# Mutations in a minibinder modelled against outer dynein arm docking complex subunit 4

The starting design was a 93-residue helical minibinder that laid its first and third helices against a largely helical surface of outer dynein arm docking complex subunit 4 (Euteleostomi; the sequence may be a single domain). Nothing was tested at the bench, and all structures and effects on binding are computed predictions.

Target sequence: MSDPEGETLRSTFPSYMAEGERLYLCGEFSKAAQSFSNALYLQDGDKNCLVARSKCFLKMGDLERSLKDAEASLQSDPAFCKVIA

Starting design: DDSLERRRDRIKADLTSLMRRAPRPIARHLEAADPDDPDRSIALRRIAARAAAFVERWYAVLGDPDRDPADLLRQLRSIAREMIELYLDYISQ

In silico complex, binder last:
């Protein structure tokens, strides 16, 4: 069955998130970070994706990128953004 | 062209910015929180207290005049890692 869900899954935000998560569980942190980066290109500033990529960078020892993604995920949280403003 | 020293300075600056900035939104959220939402208020208080403890450790380490510079950066990175883990755990609820 060639439905739109199958086609959209190949290059959609959920498909990149799922692939990134799978790669993370496999210990392929650099590739997982790239998959999460692809997801962020589709949905800029997604909190869950920024958290996932921050974890990848943390595992890689890249504290600079991990910190930036963690900070960005806090700023993307609507509750945190309204409190800061 | 001291790329190692420049990287160390940037890491220290980024960590200092995180350690200074991150507790504020949580503290302000607690200040604005209504007692009618106790679960969220309890979670935020726990995170704020742990973040404050990391900030205290940060300035205690930074204020030690006898600390070896390489060990100083290692300890600052360790504290920052713990802060990142704290926020990721909170956000990942």
């Amino acid at each position: 069955m060639s439905d739109p869900e199958g086609e959209t899954l190949r290059s959609t935000f959920p498909s990149y998130m799922a692939e990134g998560e799978r790669l993370y569980l496999c210990g392929e942190f650099s590739k997982a970070a790239q998959s999460f980066s692809n997801a962020l290109y589709l949905q800029d500033g997604d909190k869950n994706c920024l958290v996932a990529r921050s974890k990848c960078f943390l595992k890689m020892g890249d504290l600079e990128r991990s910190l930036k993604d963690a900070e960005a995920s806090l700023q993307s949280d609507p509750a945190f953004c309204k409190v800061i403003a | 062209d001291d790329s190692l020293e420049r990287r160390r300075d940037r890491i220290k600056a980024d960590l200092t910015s995180l350690m200074r900035r991150a507790p504020r939104p949580i503290a302000r959220h607690l200040e604005a929180a209504d007692p009618d939402d106790p679960d969220r208020s309890i979670a935020l208080r726990r995170i704020a207290a742990r973040a404050a403890a990391f900030v205290e450790r940060w300035y205690a380490v930074l204020g030690d005049p006898d600390r070896d510079p390489a060990d100083l950066l290692r300890q600052l990175r360790s504290i920052a890692r713990e802060m990142i883990e704290l926020y990721l755990d909170y956000i990942s609820q």

On binder helix 1, Leu15 and Leu18 rested on target Leu67, while Arg10, Asp14 and Arg21 formed salt bridges with target Glu64, Lys68 and Glu71, respectively. On binder helix 3, Ile84, Tyr87, Leu88 and Ile91 covered a patch that included target Val51, Leu58, Leu67 and Leu74. Binder Arg77 and Arg81 hydrogen-bonded to the target backbone at Gly61 and Leu58. A script chose each round's mutations and applied them to the current lead, the best design up to that point.

## The two contact helices

Round 1 combined H29Q, I84F and I91Q. Binder His29 had grazed target Ala79, Ile84 had lain against target Leu58 and Leu67, and Ile91 against target Lys47, Val51 and Leu74. The variant was a poorer predicted binder and had no reliable pose. Crowding at 84 or added polarity at 91 could have been responsible.

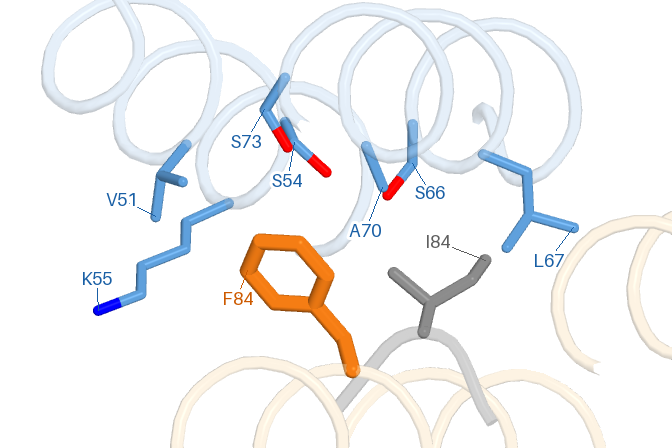
I84F near target Ser54, Ser66 and Leu67, with the old side chain gray, the new one orange and target residues blue. Here and below, any dashes link polar atoms that lie close in one sampled model; the description keeps to bonds found in a majority of the models.

Round 2 paired I11M with S17G. Binder Ile11 had touched target Glu64, whereas Ser17 had no persistent partner. The modelled interaction got stronger, and both mutations entered the current lead. Neither new residue held a steady contact, but binder His29, Ala32 and Ile84 gained contacts with target Phe80, Val83 and Leu63, respectively. The benefit may therefore have been indirect, and could not be assigned to either mutation.

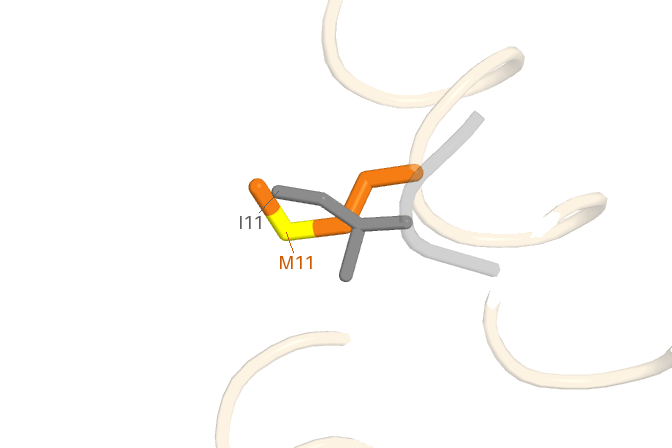
I11M, with no target residue near enough to be drawn.

Round 3 introduced R21A, P25S and R40H. Binder Arg21 had paired with target Glu71, Pro25 had rested on target Glu71 and Leu74, and Arg40, in helix 2, had brushed target Asp77. The set was predicted to impair binding, and its placement was uncertain. Losing the salt bridge and the proline's nonpolar contact together may have loosened this end of helix 1.

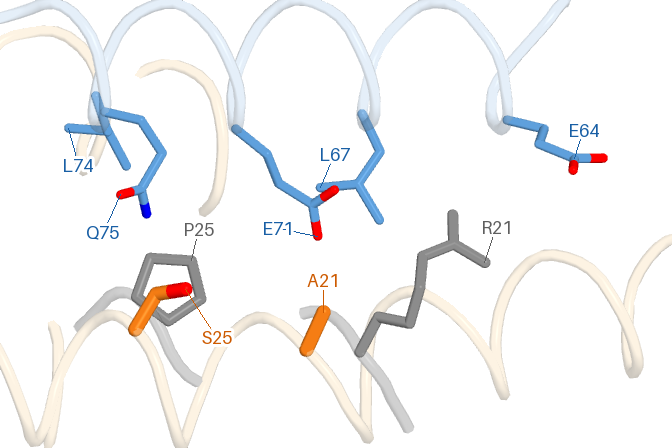
P25S and R21A near target Glu71, Leu74 and Gln75.

Round 4 tested L15M alone, at a helix 1 leucine that now only skimmed target Leu63. It was predicted to be deleterious, with no dependable pose. So marginal a contact did not explain the result.

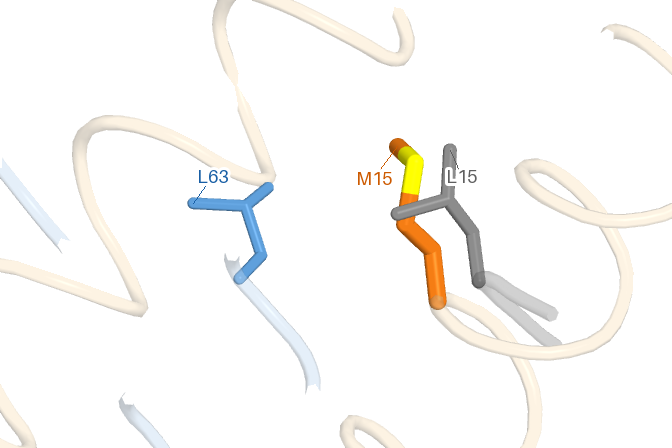
L15M beside target Leu63.

## Helix 3 and its surroundings

In round 5, A80P replaced a binder alanine in light contact with target Leu63. The modelled interaction got much weaker, and no clear pose emerged. Proline lacks the amide hydrogen needed within a helix, so it probably distorted the segment carrying binder Arg81 and Ile84.

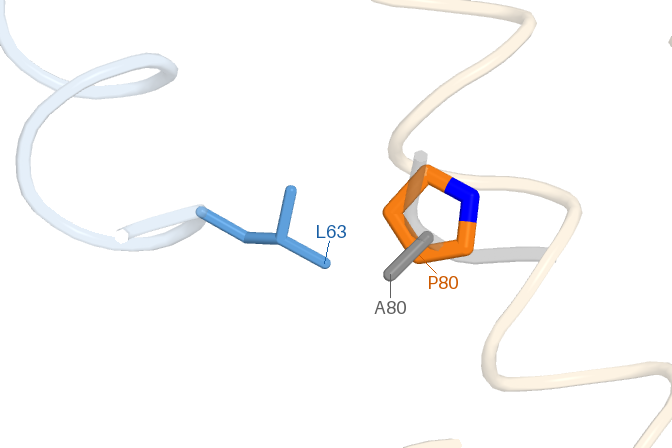
A80P beside target Leu63.

Round 6 made A33E, at a binder loop position with no steady contact, and Y87E, at a tyrosine then lying on target Leu67. The pair was predicted to impair binding and left the pose unresolved. A carboxylate would be a poor replacement for an aromatic ring against leucine, although the loop mutation may have contributed.

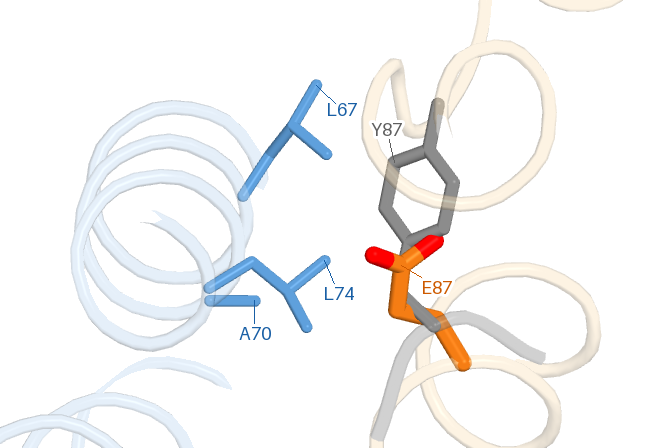
Y87E near target Leu67, Ala70 and Leu74.

Round 7 tested E85D, shortening a binder glutamate that just reached target Leu58. The result was a poorer predicted binder that could not be placed reliably. Aspartate's lower helix propensity may have mattered more than that faint contact.

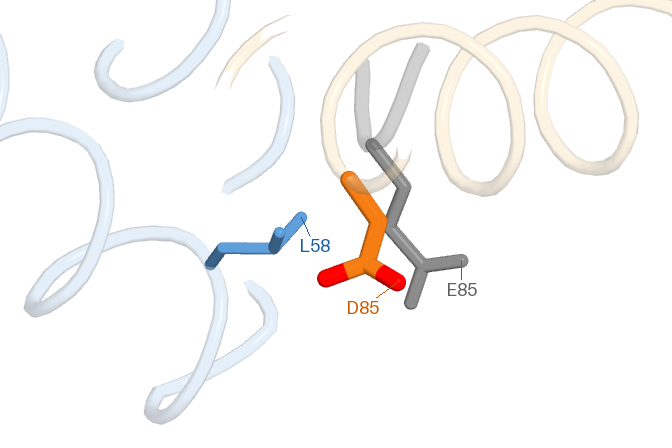
E85D beside target Leu58.

Round 8 combined A22P, R81S and I84V. Binder Ala22 had grazed target Leu67 and Glu71, Arg81 had lain along target Leu58 and hydrogen-bonded to its backbone, and Ile84 had contacted target Leu58, Leu63, Ser66 and Leu67. Predicted binding fell sharply, and no trustworthy pose remained. Both shortened side chains probably lost reach, and the proline may have disturbed helix 1.

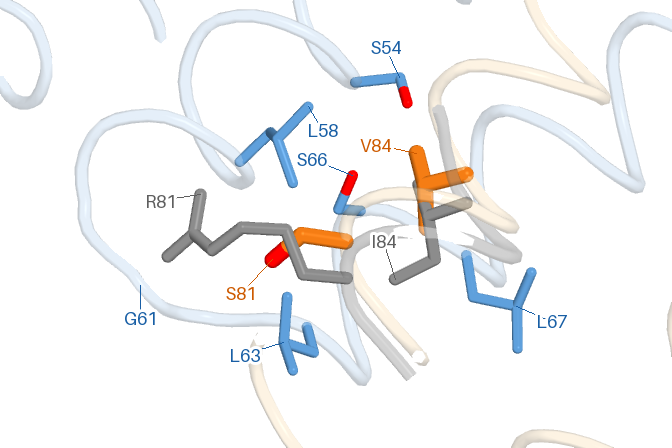
I84V and R81S near target Leu58, Leu63, Ser66 and Leu67.

Round 9 brought together L15K, R81A and E85I. Binder Leu15 and Glu85 had lightly touched target Leu63 and Leu58, respectively, and Arg81 had held the Leu58 backbone. The modelled interaction got weaker, with an uncertain pose. Alanine could not supply arginine's hydrogen bond, and lysine put a charge near a nonpolar patch; either might have been costly.

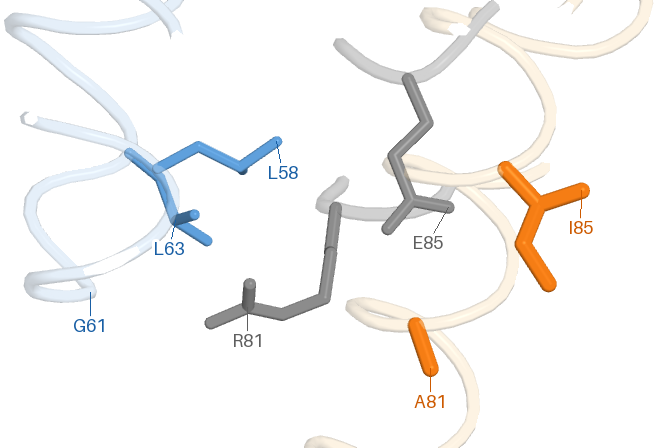
R81A and E85I near target Leu58, Gly61 and Leu63.

Round 10 paired A22S with R81V, again altering the binder alanine near target Leu67 and Glu71 and the arginine on target Leu58. This was predicted to be deleterious, and the pose was undetermined. All the Arg81 replacements had lost ground, suggesting that its length and hydrogen bond mattered, although none was tested alone.

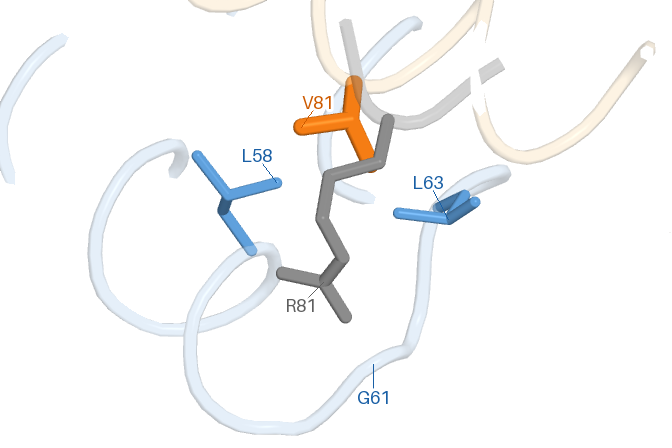
R81V near target Leu58, Gly61 and Leu63.

## The surface around target Leu67 and Leu74

Round 11 combined L15M, L18F and R21A on helix 1. Binder Leu15 had skimmed target Leu63, Leu18 had contacted target Leu63, Glu64 and Leu67, and Arg21 had paired with target Glu71. The variant was a better predicted binder and became the current lead, with all three mutations retained.

The pose shifted. Binder Phe18 spread across target Leu67, Ala70, Glu71 and Leu74, Met15 met target Leu67, and Ala21 brushed target Leu74 and Phe80. Binder Met11 reached target Glu64, and Tyr87 hydrogen-bonded to target Ser73. Binder Arg77 exchanged its bond to target Gly61 for a salt bridge with Glu64, while His29 and Ala32 lost their contacts with target Phe80 and Val83. The ring's broad nonpolar contact was a plausible cause of the gain, but L18F was not isolated. L15M and R21A had both appeared in poorer variants, so their effects may have depended on context.

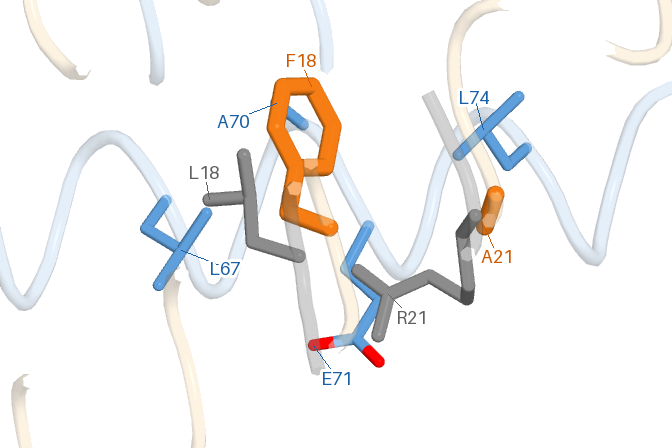
L18F and R21A near target Leu67, Ala70, Glu71 and Leu74.

Round 12 made R28K and L88R. Binder Arg28 had grazed target Val83, and Leu88 had sat against target Val51, Ser54 and Lys55. The pair was predicted to be strongly deleterious and yielded no credible pose. Arginine at 88 would bring bulk and positive charge beside target Lys55, making it the likelier cause.

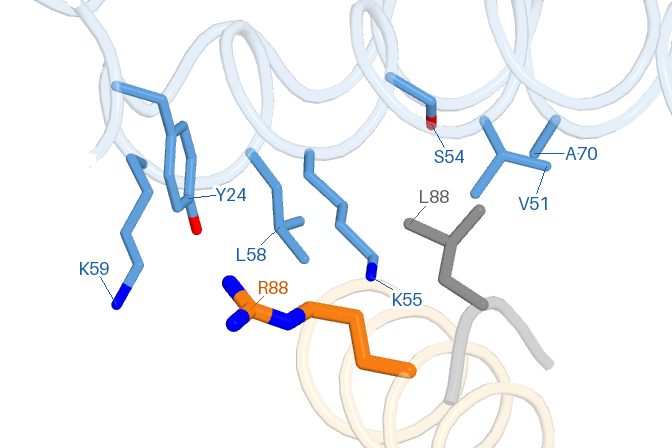
L88R near target Val51, Ser54, Lys55 and Leu58.

Round 13 introduced M11L, I84Q and Y87D. Binder Met11 had touched target Glu64, Ile84 had rested on target Leu58 and Leu67, and Tyr87 had covered target Ala70 and Leu74 while bonding to Ser73. The modelled interaction became far weaker, with no settled placement. Polar side chains at 84 and 87 probably sacrificed much of the nonpolar contact made by helix 3.

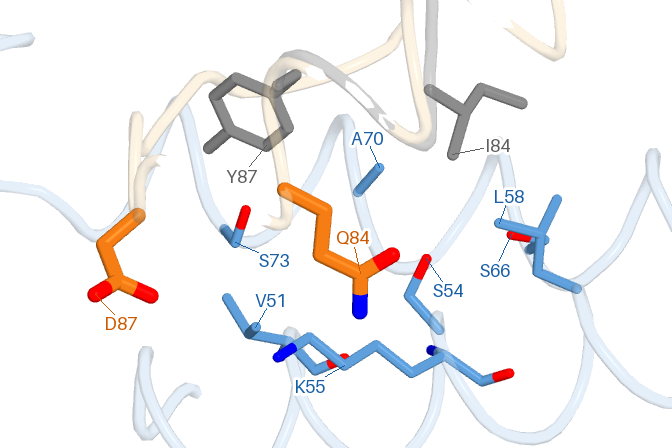
I84Q and Y87D near target Leu58, Ser66, Ala70 and Ser73.

Round 14 tested F18K, replacing the binder ring that spanned target Leu67, Ala70, Glu71 and Leu74. It was predicted to impair binding severely, and the pose became unreliable. Any attraction between lysine and target Glu71 apparently could not replace the ring's nonpolar surface.

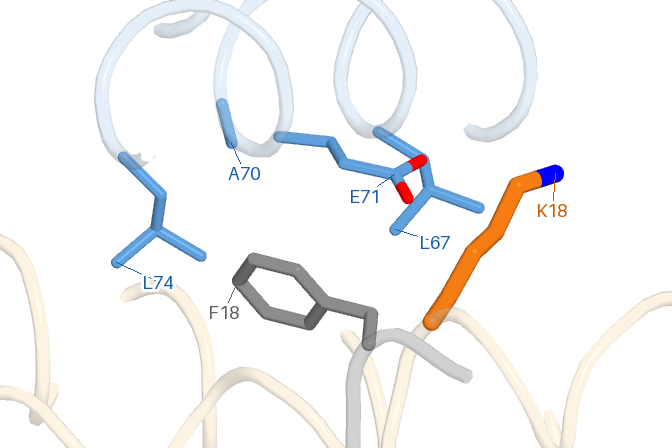
F18K near target Leu67, Ala70, Glu71 and Leu74.

## Central side chains of helices 3 and 1

Round 15 tested I84L, at the binder isoleucine lying on target Leu58 and Leu67. The mutation was predicted to be beneficial and was carried into the current lead. Leucine kept both contacts and added target Ser66, although binder Met15 left target Leu67 and Arg81 left target Leu63. With size unchanged, moving the branch away from the backbone probably improved the fit and may have stabilized the helix.

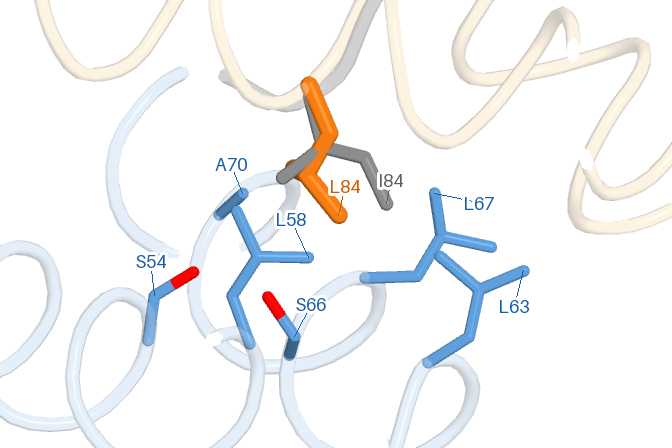
I84L near target Leu58, Ser66 and Leu67.

In round 16, L88F enlarged the binder side chain facing target Val51, Ser54 and Lys55. The variant was a much poorer predicted binder. Phenylalanine kept those contacts and added target Leu58; binder Met11 and Met15 also reached target Leu67, and Arg28 reached target Val83. However, binder Arg81 lost its hydrogen bond to target Leu58, and Pro25 left target Leu74. The ring may have displaced the binder, trading useful contacts for less favorable ones.

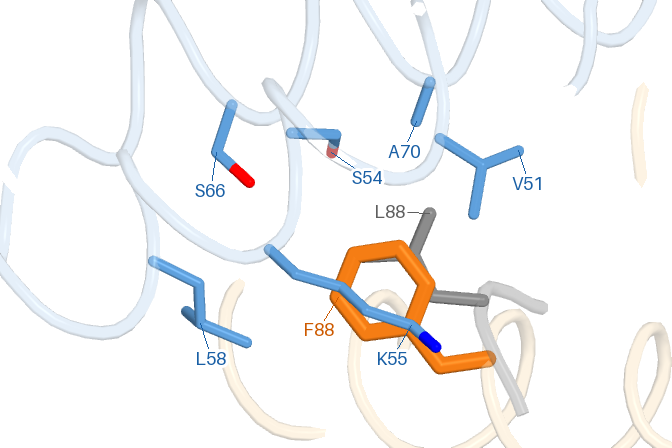
L88F near target Val51, Ser54, Lys55 and Leu58.

Round 17 tested F18H, at the binder phenylalanine now covering target Leu67, Ala70 and Leu74. The modelled interaction got much weaker, and no convincing pose was found. Histidine is aromatic but smaller and more polar, so, like lysine, it probably matched this nonpolar surface poorly.

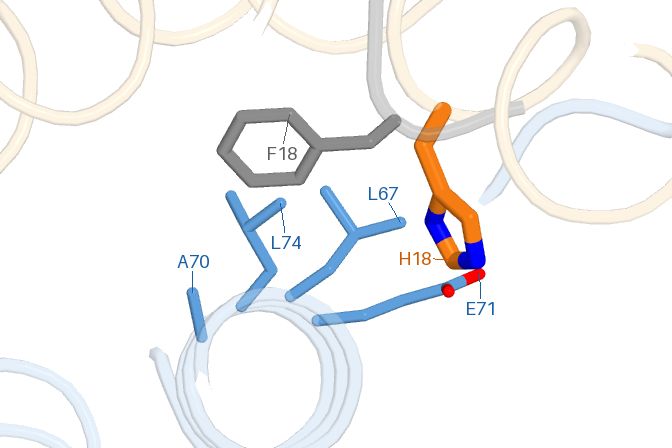
F18H near target Leu67, Ala70 and Leu74.

## The resulting interface

The best design was the lead from round 15, carrying I11M, L15M, S17G, L18F, R21A and I84L. It was a far better predicted binder than the starting design, and its interface was modelled with confidence.

Final design: DDSLERRRDRMKADMTGFMRAAPRPIARHLEAADPDDPDRSIALRRIAARAAAFVERWYAVLGDPDRDPADLLRQLRSIAREMLELYLDYISQ

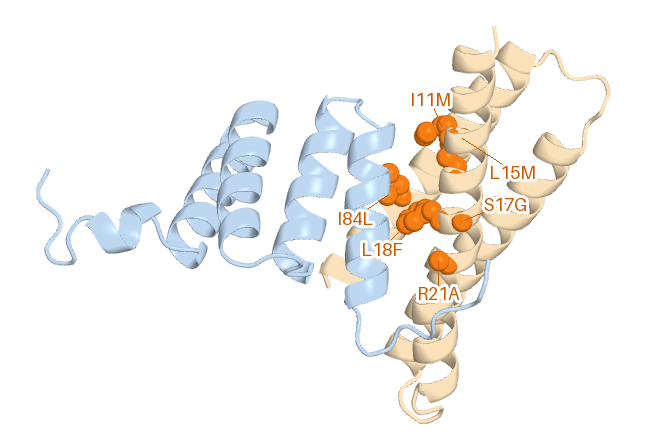
The whole final complex, with the target pale blue, the binder pale orange and side chains that differ from the start as orange spheres.

The predictions favored nonpolar coverage of the target surface formed by Val51, Leu58, Leu67, Ala70 and Leu74. On the binder, this meant a large hydrophobic ring at 18, leucines at 84 and 88, and a tyrosine at 87 that both covered target Ala70 and Leu74 and hydrogen-bonded to Ser73. Binder Met11, Pro25 and Ile91 extended the packing. At the margins, binder Arg77 paired with target Glu64, while Arg81 and Arg28 bonded to the target backbone at Leu58 and Ala79.

Single mutations argued against lysine or histidine at binder position 18, phenylalanine at 88, proline at 80 and aspartate at 85. Combined mutations argued, less directly, against shortening Arg81, placing an acid at 87 or arginine at 88, and making 84 polar, smaller or bulkier. Overall, the predictions favored intact helices carrying nonpolar side chains sized to their sites, with long arginines at the rim.